Engineer: The target is acyl carrier protein from Eubacteriales: MSQEIEFKNIVAQYSKVKPEEMTGEMRFREDLGFTSLDFMSFLGELEDTFDIELDENEVTKITTLEEALKLLEELQ

The starting nanobody, numbered sequentially, is: QVQLVESGGGLVQAGGSLRLSCAASERTDLIMSMGWFRQAPGKEREFVAAITWRRGGTDYADSVKGRFTISRDNNKNTISLQMNSLKPEDTAVYYCAAKILVEYGDGFEIETHWGQGTQVTVSS

Analyst: All structures and binding effects here are computed rather than measured, and may be mistaken.

Engineer: The first step is L101S+G107Y, in the binder's CDR3. Leu101 rests against target Ser36, Phe39 and Met40, while Gly107 grazes target Arg29. Does this leave binding unchanged?

Analyst: No, predicted binding drops sharply, and no reliable pose emerges. Serine probably leaves a hydrophobic patch uncovered, though the bulky tyrosine may also interfere.

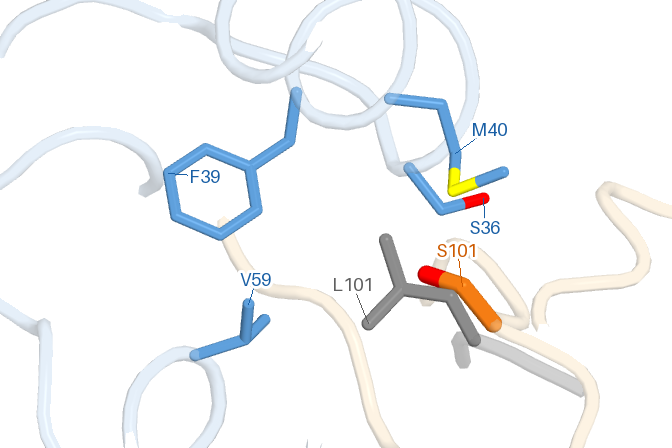
L101S overlaid on the earlier pose near target Ser36, Phe39 and Met40, with the old side chain gray, the new one orange and target residues blue. In every panel, a dashed line is a polar contact in that particular model; only those that persist from model to model count as bonds in the text.

Engineer: In L30F+G105T+G107A, CDR1's Leu30 touches target Ser36 and Leu37, Gly105's backbone hydrogen-bonds to target Arg29, and Gly107 brushes it. Does this variant lose affinity?

Analyst: Yes, predicted affinity falls steeply. Phe30 only skims target Met40, the Arg29 bond shifts to binder Tyr104, and binder Asp106 nears the like-charged target Glu30. The glycines may allow a loop shape that larger residues disturb.

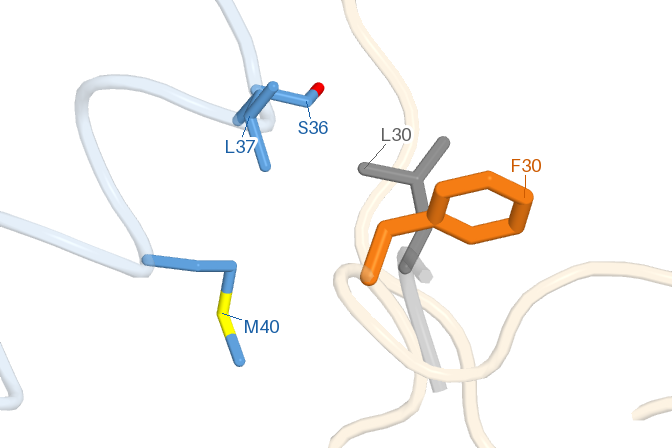
L30F beside target Ser36, Leu37 and Met40.

Engineer: In S33V+L101F, CDR1's Ser33 hydrogen-bonds to target Glu56, and Leu101 covers the target's Phe39 patch. What is the expected outcome?

Analyst: Likely severely impaired, with no dependable pose. Valine cannot make that side-chain bond, and phenylalanine may fit the patch poorly.

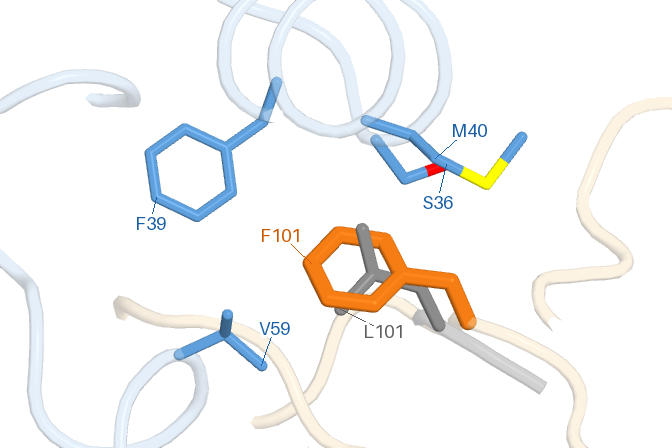
L101F with target Ser36, Phe39, Met40 and Val59.

Engineer: In M32I+R54W, CDR1's Met32 touches target Met40 and Val59. CDR2's Arg54 lies against target Gly44 and forms a salt bridge with Glu47. Is binding unchanged?

Analyst: No, modelled binding goes down. Trp54 reaches target Met40, Leu43, Glu47 and Val59, but the salt bridge disappears and Ile32 loses Val59. The added hydrophobic contact apparently fails to compensate.

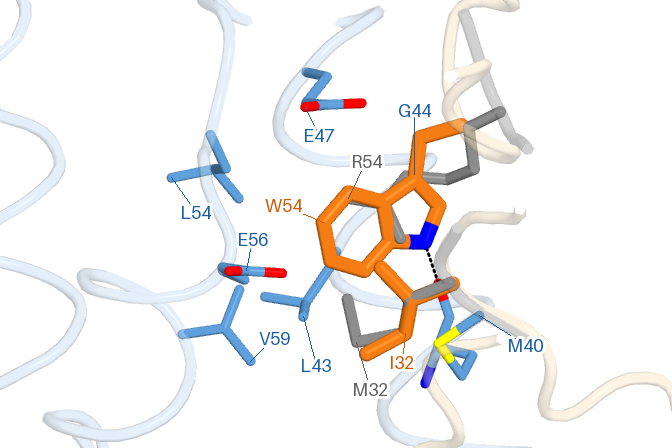
M32I+R54W among target Met40, Leu43, Glu47 and Val59.

Engineer: R54H+K99Y replaces that same arginine and CDR3's Lys99, which pairs with target Glu56. Is affinity lost?

Analyst: No, the variant gains predicted affinity and becomes the running best. His54 hydrogen-bonds to target Asp48 and the Gly44 backbone, while Tyr99 lies against Glu56. Binder Met32 also reaches target Leu43, and Gly57's backbone bonds to target Glu53. Close fit may outweigh the lost salt bridges, though neither swap can be credited alone.

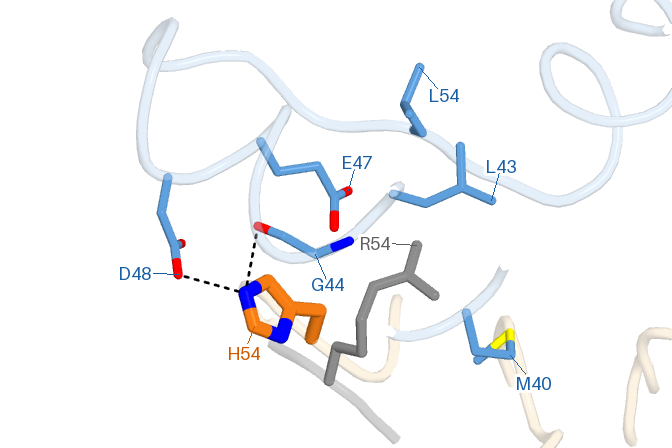
R54H beside target Gly44, Glu47 and Asp48.

Engineer: In S33H+G57N+E103Q, Ser33 bonds to target Glu56 and CDR2's Gly57 to target Glu53. CDR3's Glu103 pairs with target Arg29 and bonds to the Ser36 backbone. How should this compare with the running best?

Analyst: Binding is likely impaired. His33 and Asn57 keep hydrogen bonds to the same partners, but Gln103 merely touches Arg29, and binder His54 loses target Glu47. The lost polar links may contribute.

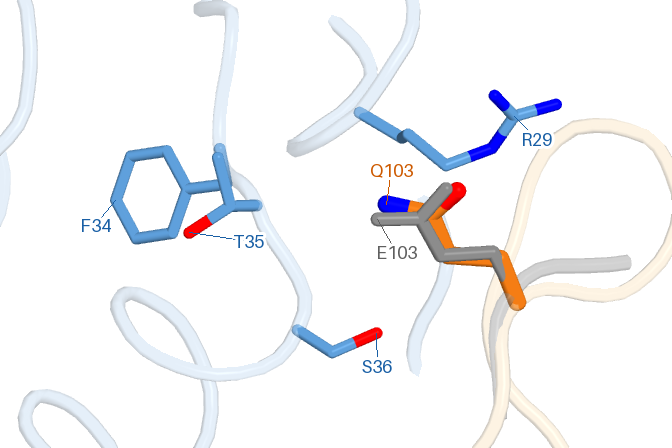
E103Q near target Arg29 and Ser36.

Engineer: Next is R55W+L101P+F108M. CDR2's Arg55 bonds to the backbone of target Glu47 and Ile52 and pairs with Asp51. Leu101 and CDR3's Phe108 both touch target Ser36 and Phe39, with Phe108 also covering Arg29, Phe34 and Thr35. Does binding stay the same?

Analyst: No, predicted binding falls heavily, and the pose is uncertain. Plausibly, a polar anchor and the hydrophobic core are disrupted together.

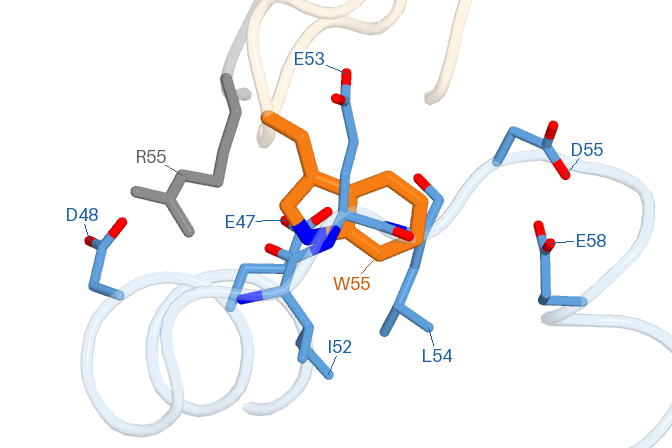
R55W overlaid on the earlier pose near target Glu47, Asp51 and Ile52.

Engineer: H54S+R55G changes the CDR2 pair that grips the target from Gly44 to Glu53. Does it lose affinity?

Analyst: Yes, the predicted loss is large. Ser54 hardly reaches target Glu47, Gly55 makes no lasting contact, and binder Thr52 releases target Glu53. Such small residues probably cannot span the gap.

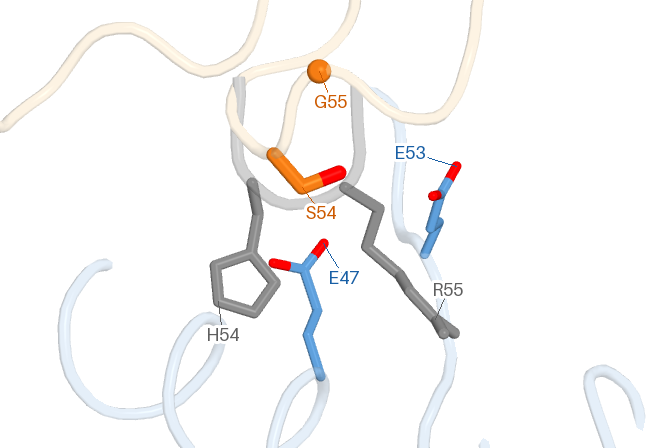
H54S+R55G near target Glu47 and Glu53, with the old binder overlaid on the new pose.

Engineer: In M32F+T52K, Met32 touches target Met40, Leu43 and Val59, and CDR2's Thr52 hydrogen-bonds to target Glu53. What is the expected result?

Analyst: Binding is likely improved, and this becomes the running best. Phe32 lies along target Leu54, Asp55, Glu56 and Val59, and Lys52 along target Glu53 through Asp55. Together they seem to cover this acidic loop better, and a positive charge should suit it, although no lysine salt bridge appears.

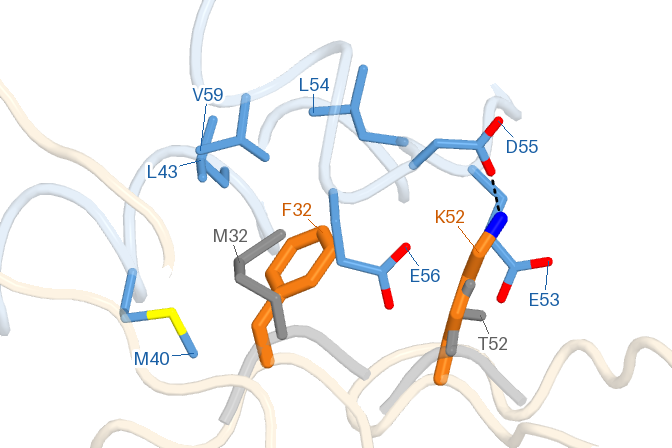
M32F+T52K along target Glu53, Leu54, Asp55, Glu56 and Val59.

Engineer: In R55T+F108L, Arg55 pairs with target Asp48 and Asp51, and Phe108 sits against target Arg29, Phe34 through Ser36, and Phe39. Is binding unchanged?

Analyst: No, computed binding drops greatly, without a trustworthy pose. Threonine lacks arginine's reach and charge, and leucine probably cannot replace the ring's broad surface.

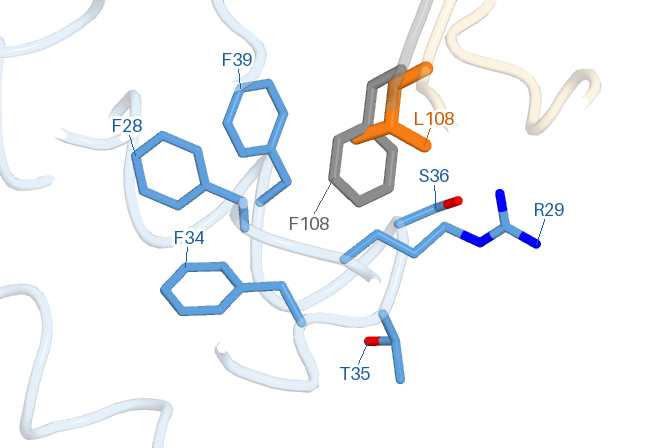
F108L among target Arg29, Phe34, Thr35, Ser36 and Phe39.

Engineer: S33M+R55Q replaces the serine bonded to target Glu56 and the arginine paired with those aspartates. Is affinity lost?

Analyst: Yes, predicted affinity declines. Met33 touches Glu56 without a hydrogen bond. Gln55 bonds to target Asp48 and the Ile52 backbone but cannot form salt bridges, which suggests that charge matters here.

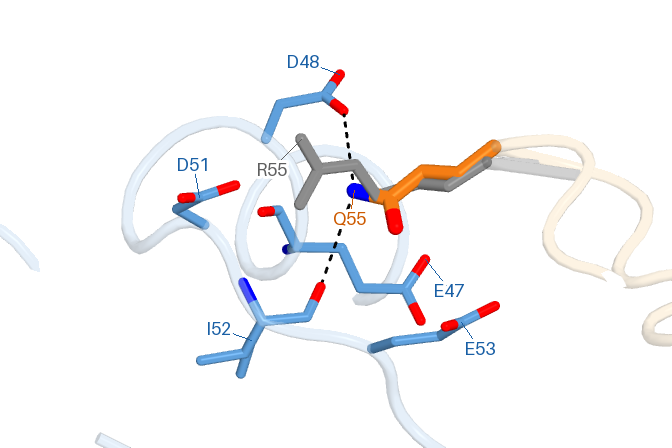
R55Q near target Glu47, Asp48, Asp51 and Ile52.

Engineer: In L30N+G56A+L101V, Leu30 touches target Ser36 and Leu37, CDR2's Gly56 grazes target Glu53, and Leu101 meets target Ser36, Phe39 and Met40. What is expected?

Analyst: Binding is likely much impaired. Asn30 makes only glancing contact, Ala56 has no stable partner, Val101 retains just Met40, and binder Asp29 loses target Leu37. Thinner hydrophobic coverage of this helix is a plausible cause.

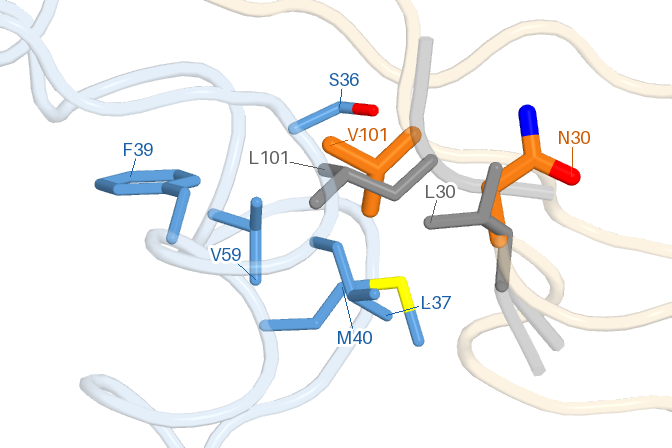
L30N+L101V beside target Ser36, Leu37, Phe39 and Met40.

Engineer: E103P+G107R+T112I lies within CDR3. Glu103 pairs with target Arg29, Gly107 brushes it, and Thr112 has no regular target contact. Does binding stay unchanged?

Analyst: No, predicted binding goes up, making this the running best. Pro103 stays against Arg29, Arg107 reaches target Thr63, and binder Phe32 gains target Met40, while Ile112 remains off the interface. Proline may stiffen the loop, and trading an acid for a base may suit this acidic target. The Glu103 salt bridge appears dispensable.

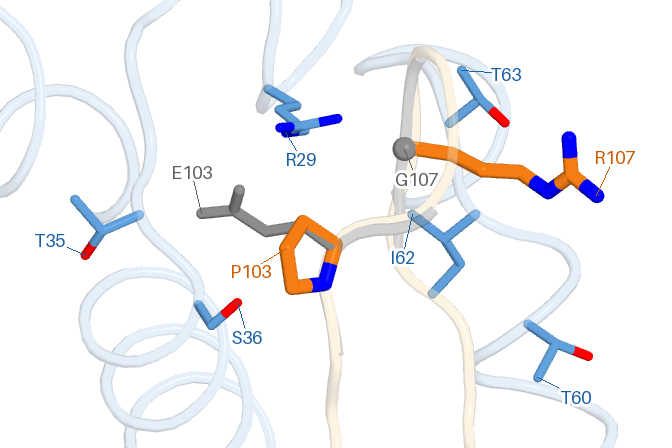
E103P+G107R near target Arg29 and Thr63.

Engineer: In L101M+D106W, Leu101 touches target Ser36, Phe39 and Met40, while CDR3's Asp106 pairs with target Arg27 and touches Glu30. Does affinity fall?

Analyst: Yes, in the prediction it does. Met101 loses Ser36, and Trp106 keeps only Glu30. Either the altered fit or the missing salt bridge could be responsible.

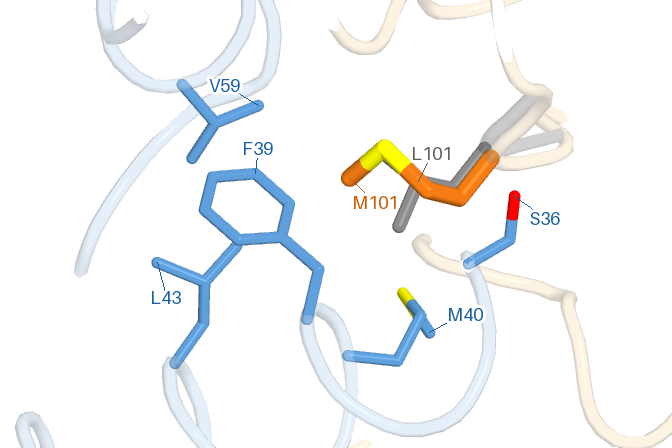
L101M beside target Ser36, Phe39 and Met40.

Engineer: In G56A+G57D+I110V, Gly56 skims target Glu53, Gly57's backbone bonds to it, and CDR3's Ile110 touches target Glu56, Val59 and Thr60. What is the expected effect?

Analyst: Binding is likely impaired. Val110 keeps the same partners, but Ala56 has none and Asp57 brings negative charge beside Glu53. Repulsion may unsettle the region, since binder Lys52 loses Glu53 and Ser33 loses its bond to Glu56.

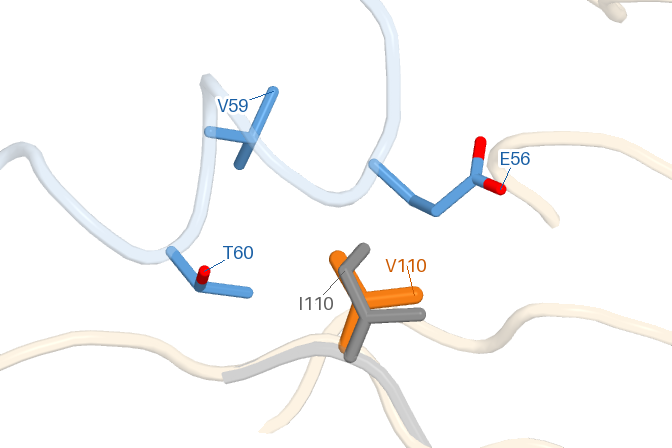
I110V against target Glu56, Val59 and Thr60.

Engineer: In Y99N+L101Y, Tyr99 lies against target Glu56, and Leu101 against target Ser36, Phe39 and Met40. Is binding unchanged?

Analyst: No, modelled binding goes down. Asn99 scarcely meets Glu56. Tyr101 adds target Leu43 and Val59 but loses Ser36, while binder Phe32 loses target Met40 and Leu54. The larger ring may crowd its neighbor.

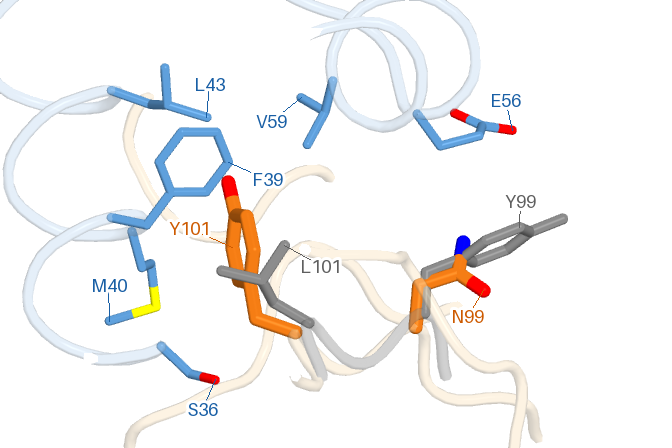
Y99N+L101Y among target Phe39, Met40, Leu43, Glu56 and Val59.

Engineer: Which design is best overall?

Analyst: The one carrying M32F+T52K+R54H+K99Y+E103P+G107R+T112I, predicted to bind far better than the start, with a confidently modelled interface: QVQLVESGGGLVQAGGSLRLSCAASERTDLIFSMGWFRQAPGKEREFVAAIKWHRGGTDYADSVKGRFTISRDNNKNTISLQMNSLKPEDTAVYYCAAYILVPYGDRFEIEIHWGQGTQVTVSS

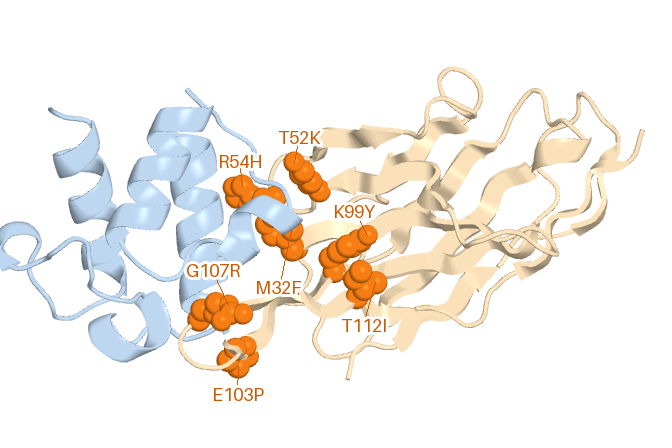
The final complex, with the target pale blue, the binder pale orange and the changed side chains as orange spheres.

Engineer: What does this target want from a binder?

Analyst: The predictions favor hydrophobic coverage of the target's Ser36 to Met40 stretch by binder Leu30, Leu101 and Phe108, with Phe32 and Ile110 extending toward target Val59. Every variant replacing Leu101, whether with something smaller or larger, fares worse.

Along the target's acidic face, they favor a long cation at binder position 55, bonding to target Asp48, Asp51 and nearby backbone. Compact, hydrogen-bonding His54 and positive Lys52 sit alongside it, while small, polar Ser33 and aromatic Tyr99 meet target Glu56. Near target Arg27 and Arg29, they favor binder Pro103, Gly105 and Asp106, with Arg107 reaching target Thr63.

They disfavor shrinking Phe108, removing Arg55's charge, replacing the glycines at binder positions 56, 57 and 105, and placing an acid beside target Glu53. Because the swaps always come in groups, each single-position preference remains an inference.